# Designing a minibinder against a Paenibacillus DUF4280 protein

The target is a DUF4280 domain-containing protein from Paenibacillus sp. KS1.

Target sequence, possibly one domain of the protein: MQPYVVAGATIKCNCGSSTSRLKVEKSHGVYIRGKVQLNVNDYKPNANIESFGLCSSRANPDVQRAGGPVRCNPNVATSWIYGKKDMLVGKQPALLNISQNSCMYQGTIRIVDNGQLS

Starting minibinder sequence: MSEEERRLMRELAELRRKLRRMEANFERRYGMTNQEFAALVFSGEASEEAQARVNAIITQAEIVFAMSENGAISPAEAVRRLKALDLDYDLQ

Predicted complex (target, then binder):
């Protein structure tokens, strides 16, 4: 199975109530069986990373104020790490199934399905 | 640059040196980079608890440095987050 990630991939945050999806507003021009291949720069909130439902992170001040989970705003401020540095997709390293990120509230974000078989 | 800013930049440089040493020690001890280790874990291969803990620390620290470098968090916040990680965890 190839490790590359395409639009429609399933992602999970360890502080989120549900999984979410990766997407892209504009194709990078690279495809795997008709699906848009992603790169490490595909991390923008709502444009690339959809909400994880509710957030339970104790680092989220709204969670502290509410005394419980609040709506996730997936505030991700940096590119994914662990891309394939020697394979560029749209001038950025290809996104891999092992790539990881974190939101500003310290939720760990992982790819749980690369989207190729859905 | 204020004296406080110079102090924070010195602390960040020290924390980066600790991270680079931790990365080098991981590679020397286990014969693989932390990224290569993530691939083994994804494939379902067993790993020892200390190896996984060090990989998690390295991964989190790299993300914190990336946030700091692109201005998403202040130098003071980056130092605070990095000091909360166990960058002194000794692999030797």
């Amino acid at each position: 199975m190839q490790p590359y990630v395409v639009a429609g991939a399933t992602i999970k945050c360890n502080c989120g109530s549900s999984t979410s999806r990766l997407k892209v507003e504009k194709s990078h021009g690279v495809y795997i069986r008709g699906k848009v291949q992603l790169n490490v720069n595909d991390y923008k909130p709502n444009a690339n990373i959809e909400s994880f439902g509710l957030c339970s992170s104790r680092a989220n001040p709204d969670v502290q104020r509410a005394g419980g989970p609040v709506r996730c705003n997936p505030n991700v401020a940096t590119s994914w790490i662990y891309g394939k540095k020697d394979m560029l997709v749209g001038k950025q390293p290809a996104l891999l199934n092992i790539s990881q990120n974190s939101c500003m509230y310290q939720g760990t974000i992982r790819i749980v399905d690369n989207g190729q078989l859905s | 640059m204020s004296e406080e800013e110079r102090r924070l930049m010195r602390e960040l440089a020290e924390l980066r040196r600790k991270l680079r040493r931790m990365e080098a020690n991981f590679e020397r001890r286990y014969g693989m980079t932390n990224q290569e280790f993530a691939a083994l874990v994804f494939s379902g291969e067993a790993s020892e608890e200390a190896q996984a803990r060090v990989n998690a620390i390295i991964t989190q620290a790299e993300i914190v440095f990336a946030m700091s470098e692109n201005g998403a968090i202040s130098p003071a916040e980056a130092v605070r987050r990095l000091k909360a990680l166990d960058l002194d965890y000794d692999l030797q």

Every structure and binding outcome described here is a computational prediction rather than a measurement.

## Helix 2 and the target's Tyr82 and Ile98

Which way does A39K shift affinity for the target? Neither way: predicted affinity is about the same. The binder's Ala39, on helix 2, rests against the target's Ile98, and lysine keeps that contact without finding a partner for its charge. The starting design remains the incumbent, the best design so far, from which each new mutant is made.

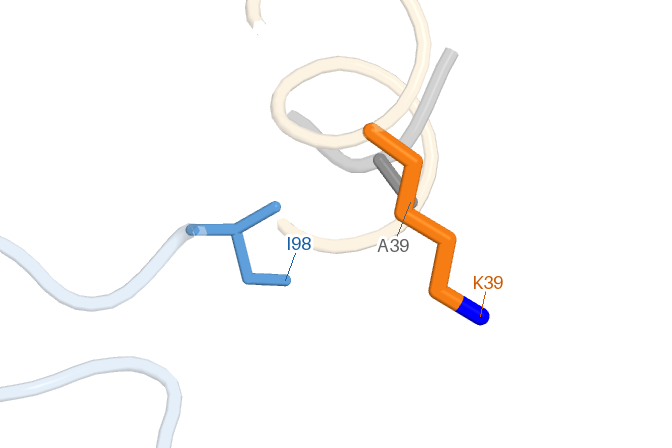
A39K beside the target's Ile98, with the old side chain in gray, the new one in orange and the target in blue. Each close-up shows one of several predicted models, with close polar atoms joined by dashes; the description keeps to bonds found in a majority of the models.

Does the mutant carrying Q35V and A72I show enhanced affinity over the incumbent? No, its predicted affinity is diminished. The binder's Gln35 lies against the target's Tyr82 and hydrogen-bonds to the backbone of neighbouring Gly83, while valine keeps only the tyrosine contact. In a binder loop, Ala72 grazes the target's Ala77 and Met104, whereas isoleucine presses on Ala77 and Thr78. The lost hydrogen bond is a plausible cost, but other contacts shift too, and this mutant cannot separate the two substitutions. Neither is kept.

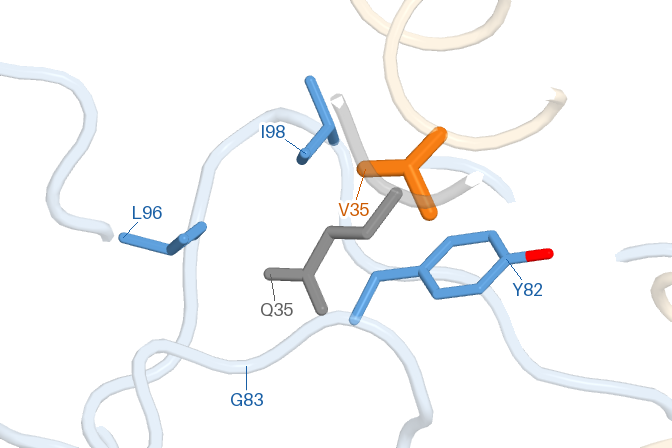
Q35V with the target's Tyr82, Gly83, Leu96 and Ile98.

## The contact faces of helices 2 and 3

Does I63V improve binding? No, it is predicted to be roughly neutral. The binder's Ile63, on helix 3, touches the target's Ile81, Asn101 and Ser102. Valine, one carbon smaller, no longer reaches Ile81. Meanwhile the binder's Phe42 picks up the target's Ile111 and Val112, which may offset the loss. The incumbent stays.

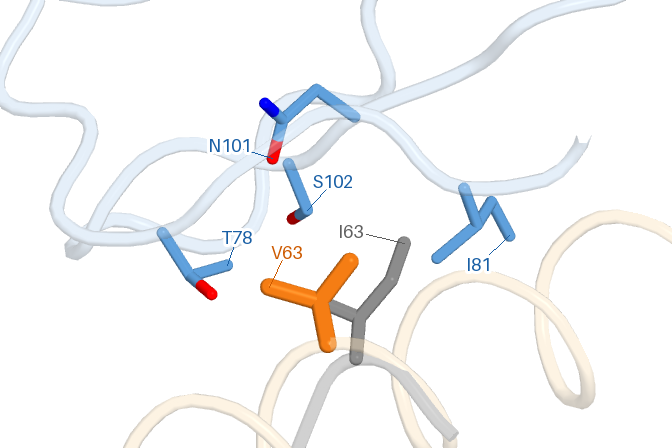
I63V among the target's Thr78, Ile81, Asn101 and Ser102.

In which direction does F42Q move affinity? It is expected to stay about level. On binder helix 2, glutamine meets the same target residues as phenylalanine, Asn97 and Ile98. The aromatic ring therefore seems dispensable, but replacing it offers no gain, and Phe42 remains.

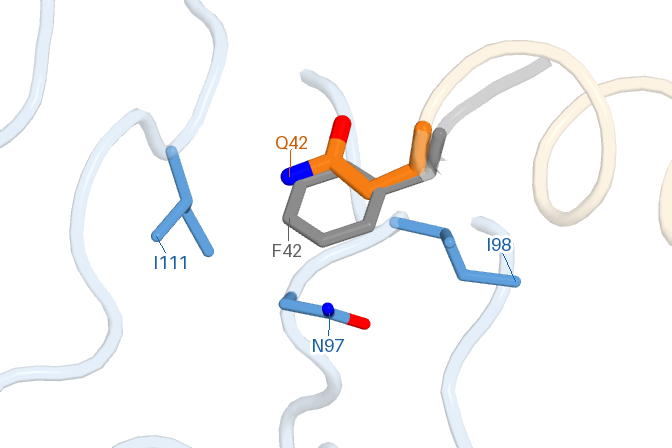
F42Q with the target's Asn97, Ile98 and Ile111.

Does the A66K mutant bind more tightly than the incumbent? Yes, its predicted affinity is enhanced. The binder's Ala66 touches only the target's Thr78. Lysine extends from helix 3 across Thr78, Ser79 and Ile81, and hydrogen-bonds to Ser79. A long hydrocarbon stem with a polar tip probably suits this mixed patch, enough to outweigh a hydrogen bond lost between the binder's Asn34 and the target's Tyr82. This mutant becomes the incumbent.

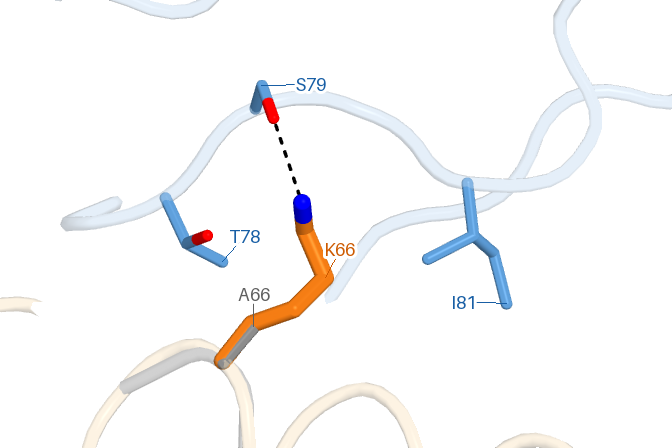
A66K with the target's Thr78, Ser79 and Ile81.

Do F37A and I63L together improve binding? Yes, modelled binding improves. Binder position 37 has no lasting target contact with either side chain. At position 63, leucine keeps the target's Ile81 and Asn101 but lets go of Ser102. Elsewhere, the binder's Asn34 regains its hydrogen bond to the target's Tyr82, and the binder's Arg81 meets the target's Gln106, though some packing on the target's Ile98 and Ile81 disappears. Neither substitution can take sole credit, and both carry forward.

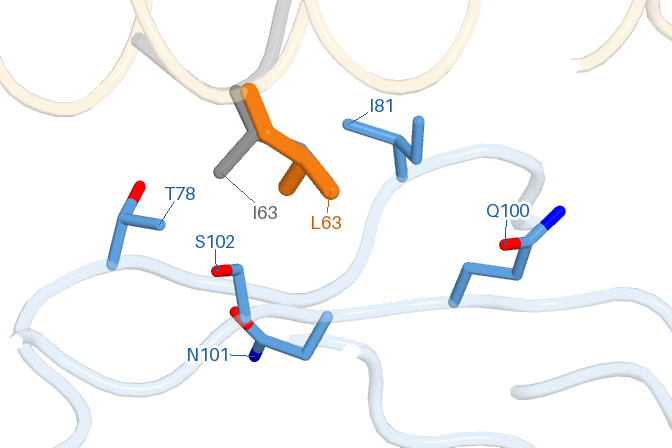
I63L among the target's Thr78, Ile81, Gln100, Asn101 and Ser102.

Which way does L63V then shift affinity? Downward, according to the prediction. Valine still touches the target's Ile81 but trades Asn101 for Ser102. Leucine reaches farther and generally sits more comfortably in a helix, and either property could matter. With the binder's Ala37 unchanged, this comparison favors leucine over valine, although it does not reveal what F37A contributes. Leu63 stays.

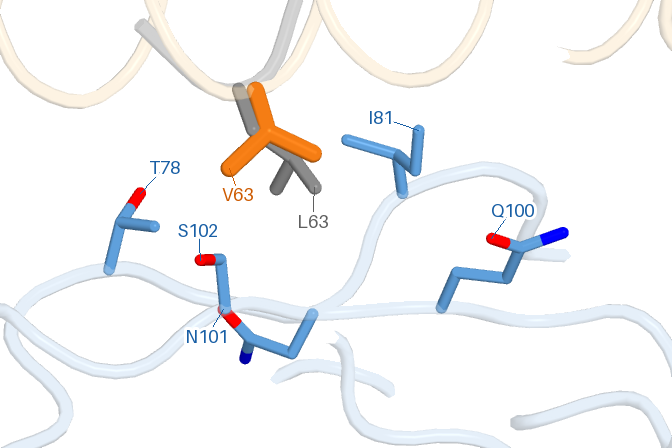
L63V among the target's Thr78, Ile81, Gln100, Asn101 and Ser102.

Does the K66T mutant have higher affinity than the incumbent? No, its predicted affinity is far lower. Threonine keeps the target's Ile81 but loses the packing against Thr78 and Ser79, along with the hydrogen bond to Ser79. New contacts elsewhere do not rescue it. Polarity alone seems insufficient without lysine's reach, and the binder keeps Lys66.

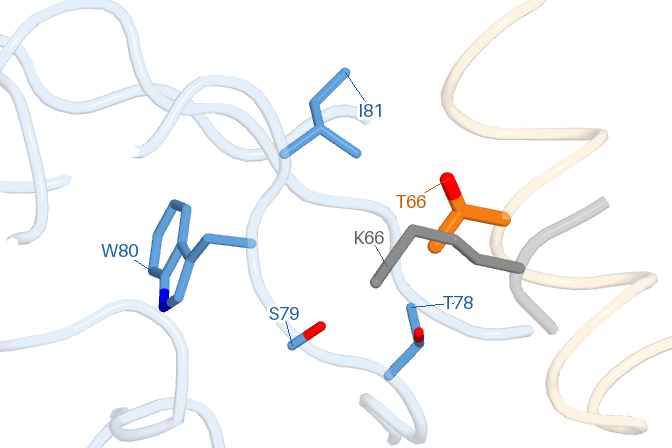
K66T with the target's Thr78, Ser79, Trp80 and Ile81.

## Around the target's Tyr82, Ile98 and Gln100

Does T59L improve binding? No, it makes predicted binding worse. The binder's Thr59, on helix 3, sits against the target's Tyr82 and Gln100 and hydrogen-bonds to the tyrosine. Leucine gives up that bond and adds contact with the target's Ile81. The cost could come from the missing hydroxyl or from leucine's larger, differently branched shape. The incumbent is unchanged.

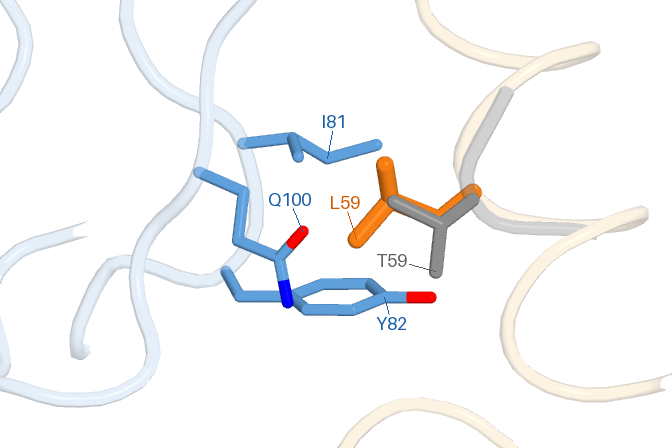
T59L with the target's Ile81, Tyr82 and Gln100.

Where do L12A and F42I together take affinity? Computed affinity stays about the same. Binder position 12, on helix 1, makes no steady target contact before or after, and isoleucine at position 42 leans on the target's Ile98 just as phenylalanine does. As with glutamine, the position appears tolerant of different side chains. Neither substitution is adopted.

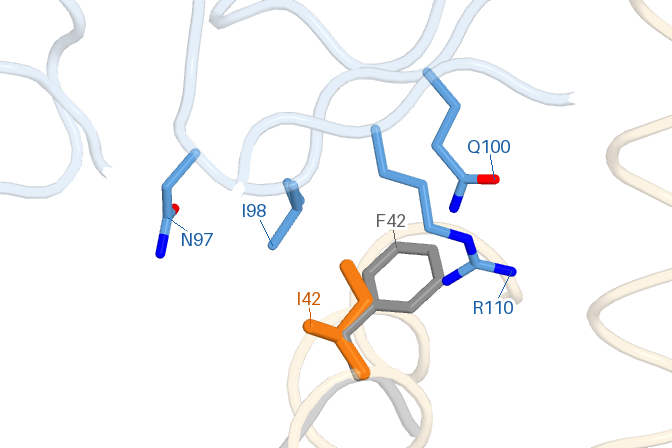
F42I with the target's Asn97, Ile98, Gln100 and Arg110.

Does the T59V mutant show enhanced affinity over the incumbent? Yes, predicted affinity rises. Like leucine, valine gives up the hydrogen bond and touches the target's Ile81, Tyr82 and Gln100. Unlike leucine, it nearly matches threonine's size and shape, with a methyl in place of the hydroxyl. The site thus appears to prefer a compact nonpolar group, which points to shape as leucine's problem. Val59 joins the incumbent.

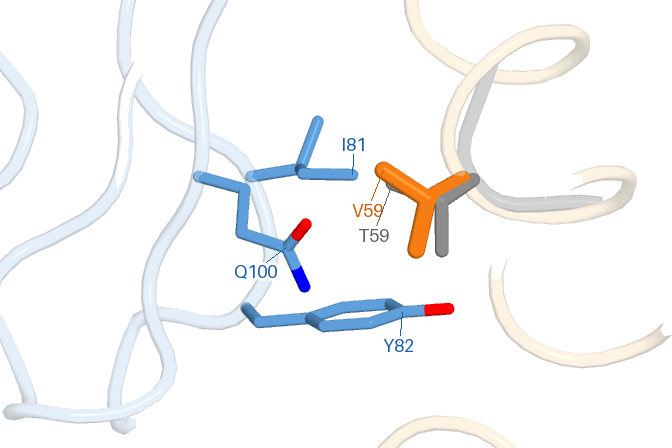
T59V with the target's Ile81, Tyr82 and Gln100.

Does Q35V on its own improve binding? No, modelled binding weakens. Valine stays against the target's Tyr82 but loses Ile98 and the hydrogen bond to the Gly83 backbone. Glutamine's length and amide probably both help, and valine offers neither. This substitution may also account for the earlier decline alongside A72I, though that does not clear the isoleucine. The binder retains Gln35.

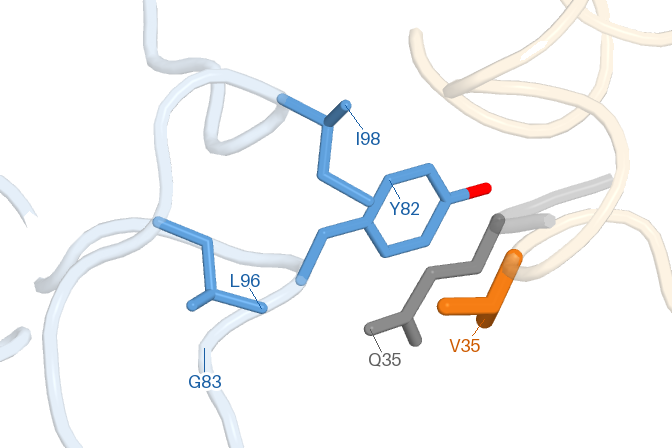
Q35V beside the target's Tyr82, Gly83, Leu96 and Ile98.

## The binder's loops and neighbouring helices

Which way does A72Q shift affinity? It is predicted to drop. Alanine in this binder loop only brushes the target's Ala77 and Met104, while glutamine settles against Ala77. The binder's nearby Asn70 switches its hydrogen bond from the target's Ala77 backbone to Thr78. The binder's Lys66 gains a bond to the target's Ser79 backbone but leaves Ile81. Extra bulk may be disturbing well-placed neighbours, and Ala72 stays.

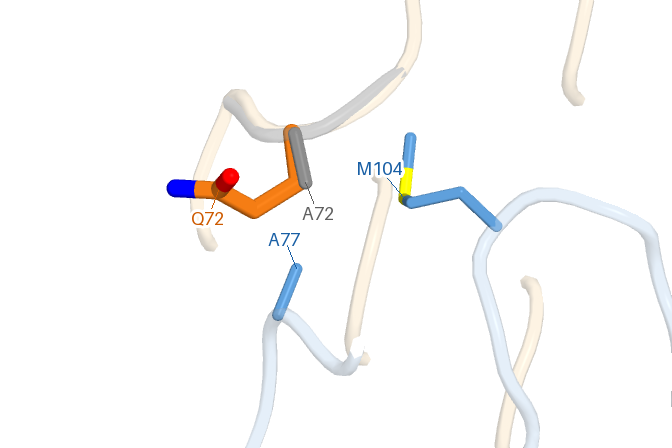
A72Q with the target's Ala77 and Met104.

Does the A38V mutant bind more tightly than the incumbent? No, its computed affinity is diminished. Both side chains touch the target's Ile98 from helix 2. One turn along, however, the binder's Phe42 loses the target's Gln100 and Arg110 and meets Asn97 instead. The larger, branched valine may alter how the helix lies against the target, and it is not kept.

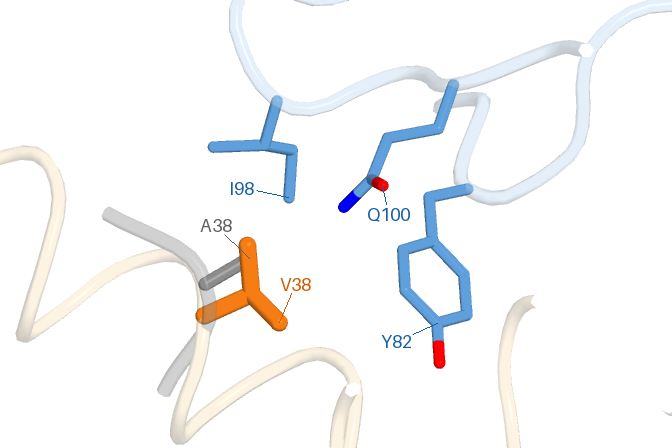
A38V with the target's Tyr82, Ile98 and Gln100.

Does E77L improve binding? No, the prediction is roughly neutral. Binder position 77, on helix 4, has no persistent target contact as glutamate or leucine, which probably explains why removing the charge matters little. The incumbent stands.

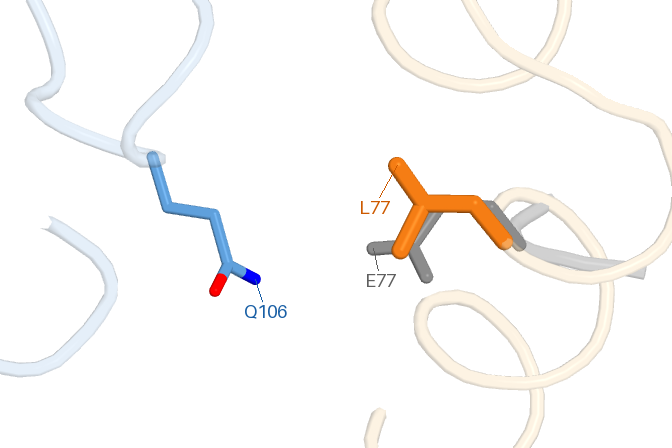
E77L with the target's Gln106.

In which direction do S47D and V59T together move affinity? Predicted affinity falls. Binder position 47 lies in a loop and has no steady target contact either way. Threonine at position 59 keeps the target's Ile81, Tyr82 and Gln100 and restores the hydrogen bond to Tyr82, while the binder's Phe42 loses the target's Gln100 and Arg110. The result agrees with the earlier preference for valine, although S47D may contribute. Neither substitution carries forward.

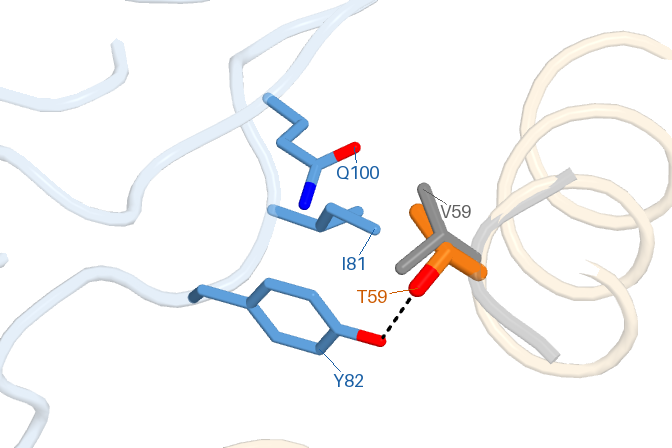
V59T with the target's Ile81, Tyr82 and Gln100.

Does the A72S mutant show enhanced affinity over the incumbent? No, its predicted affinity is comparable. Serine skims the target's Ala77 and Met104 much as alanine does, and the binder's Lys66 loses packing against the target's Ser79 at no evident cost. Set beside glutamine, this suggests that small size matters more than polarity here. Alanine stays.

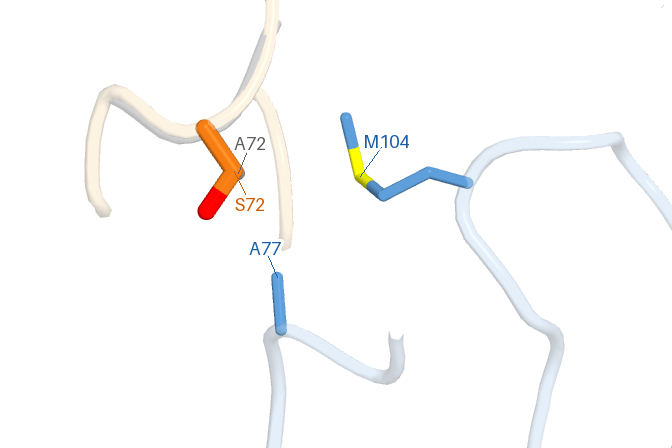
A72S with the target's Ala77 and Met104.

## The whole interface

The best design overall carries F37A, T59V, I63L and A66K. It is predicted to bind far better than the starting design, and its interface is modelled with confidence.

Final sequence: MSEEERRLMRELAELRRKLRRMEANFERRYGMTNQEAAALVFSGEASEEAQARVNAIIVQAELVFKMSENGAISPAEAVRRLKALDLDYDLQ

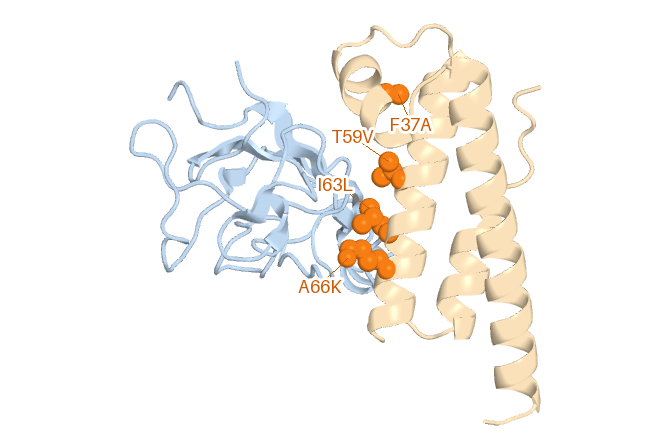
The final complex, with the target in pale blue, the binder in pale orange and side chains that differ from the start as orange spheres.

The predictions favor a binder whose helix 3 gathers three side chains around the target's Ile81. Position 59 does best with a compact, nonpolar valine, which also meets the target's Tyr82 and Gln100. Position 63 favors leucine over valine. Position 66 favors lysine, long enough to lie across the target's Thr78 and hydrogen-bond to Ser79.

On binder helix 2, they favor glutamine at 35, bonded to the target's Gly83 backbone, and a small alanine at 38 against the target's Ile98. Position 42 is more forgiving. The binder's Asn34, Asn70 and Arg81 supply further hydrogen bonds, and its Met67 and Ile73 add packing, but no mutant tests these positions.

The changes to avoid, as far as the predictions go, are shortening the side chains at binder positions 35, 63 and 66 and adding bulk at 38, 59 and 72. Hydrogen bonds are best judged site by site: the favored residues at 35 and 66 make them, while position 59 does better with a nonpolar side chain of threonine's shape.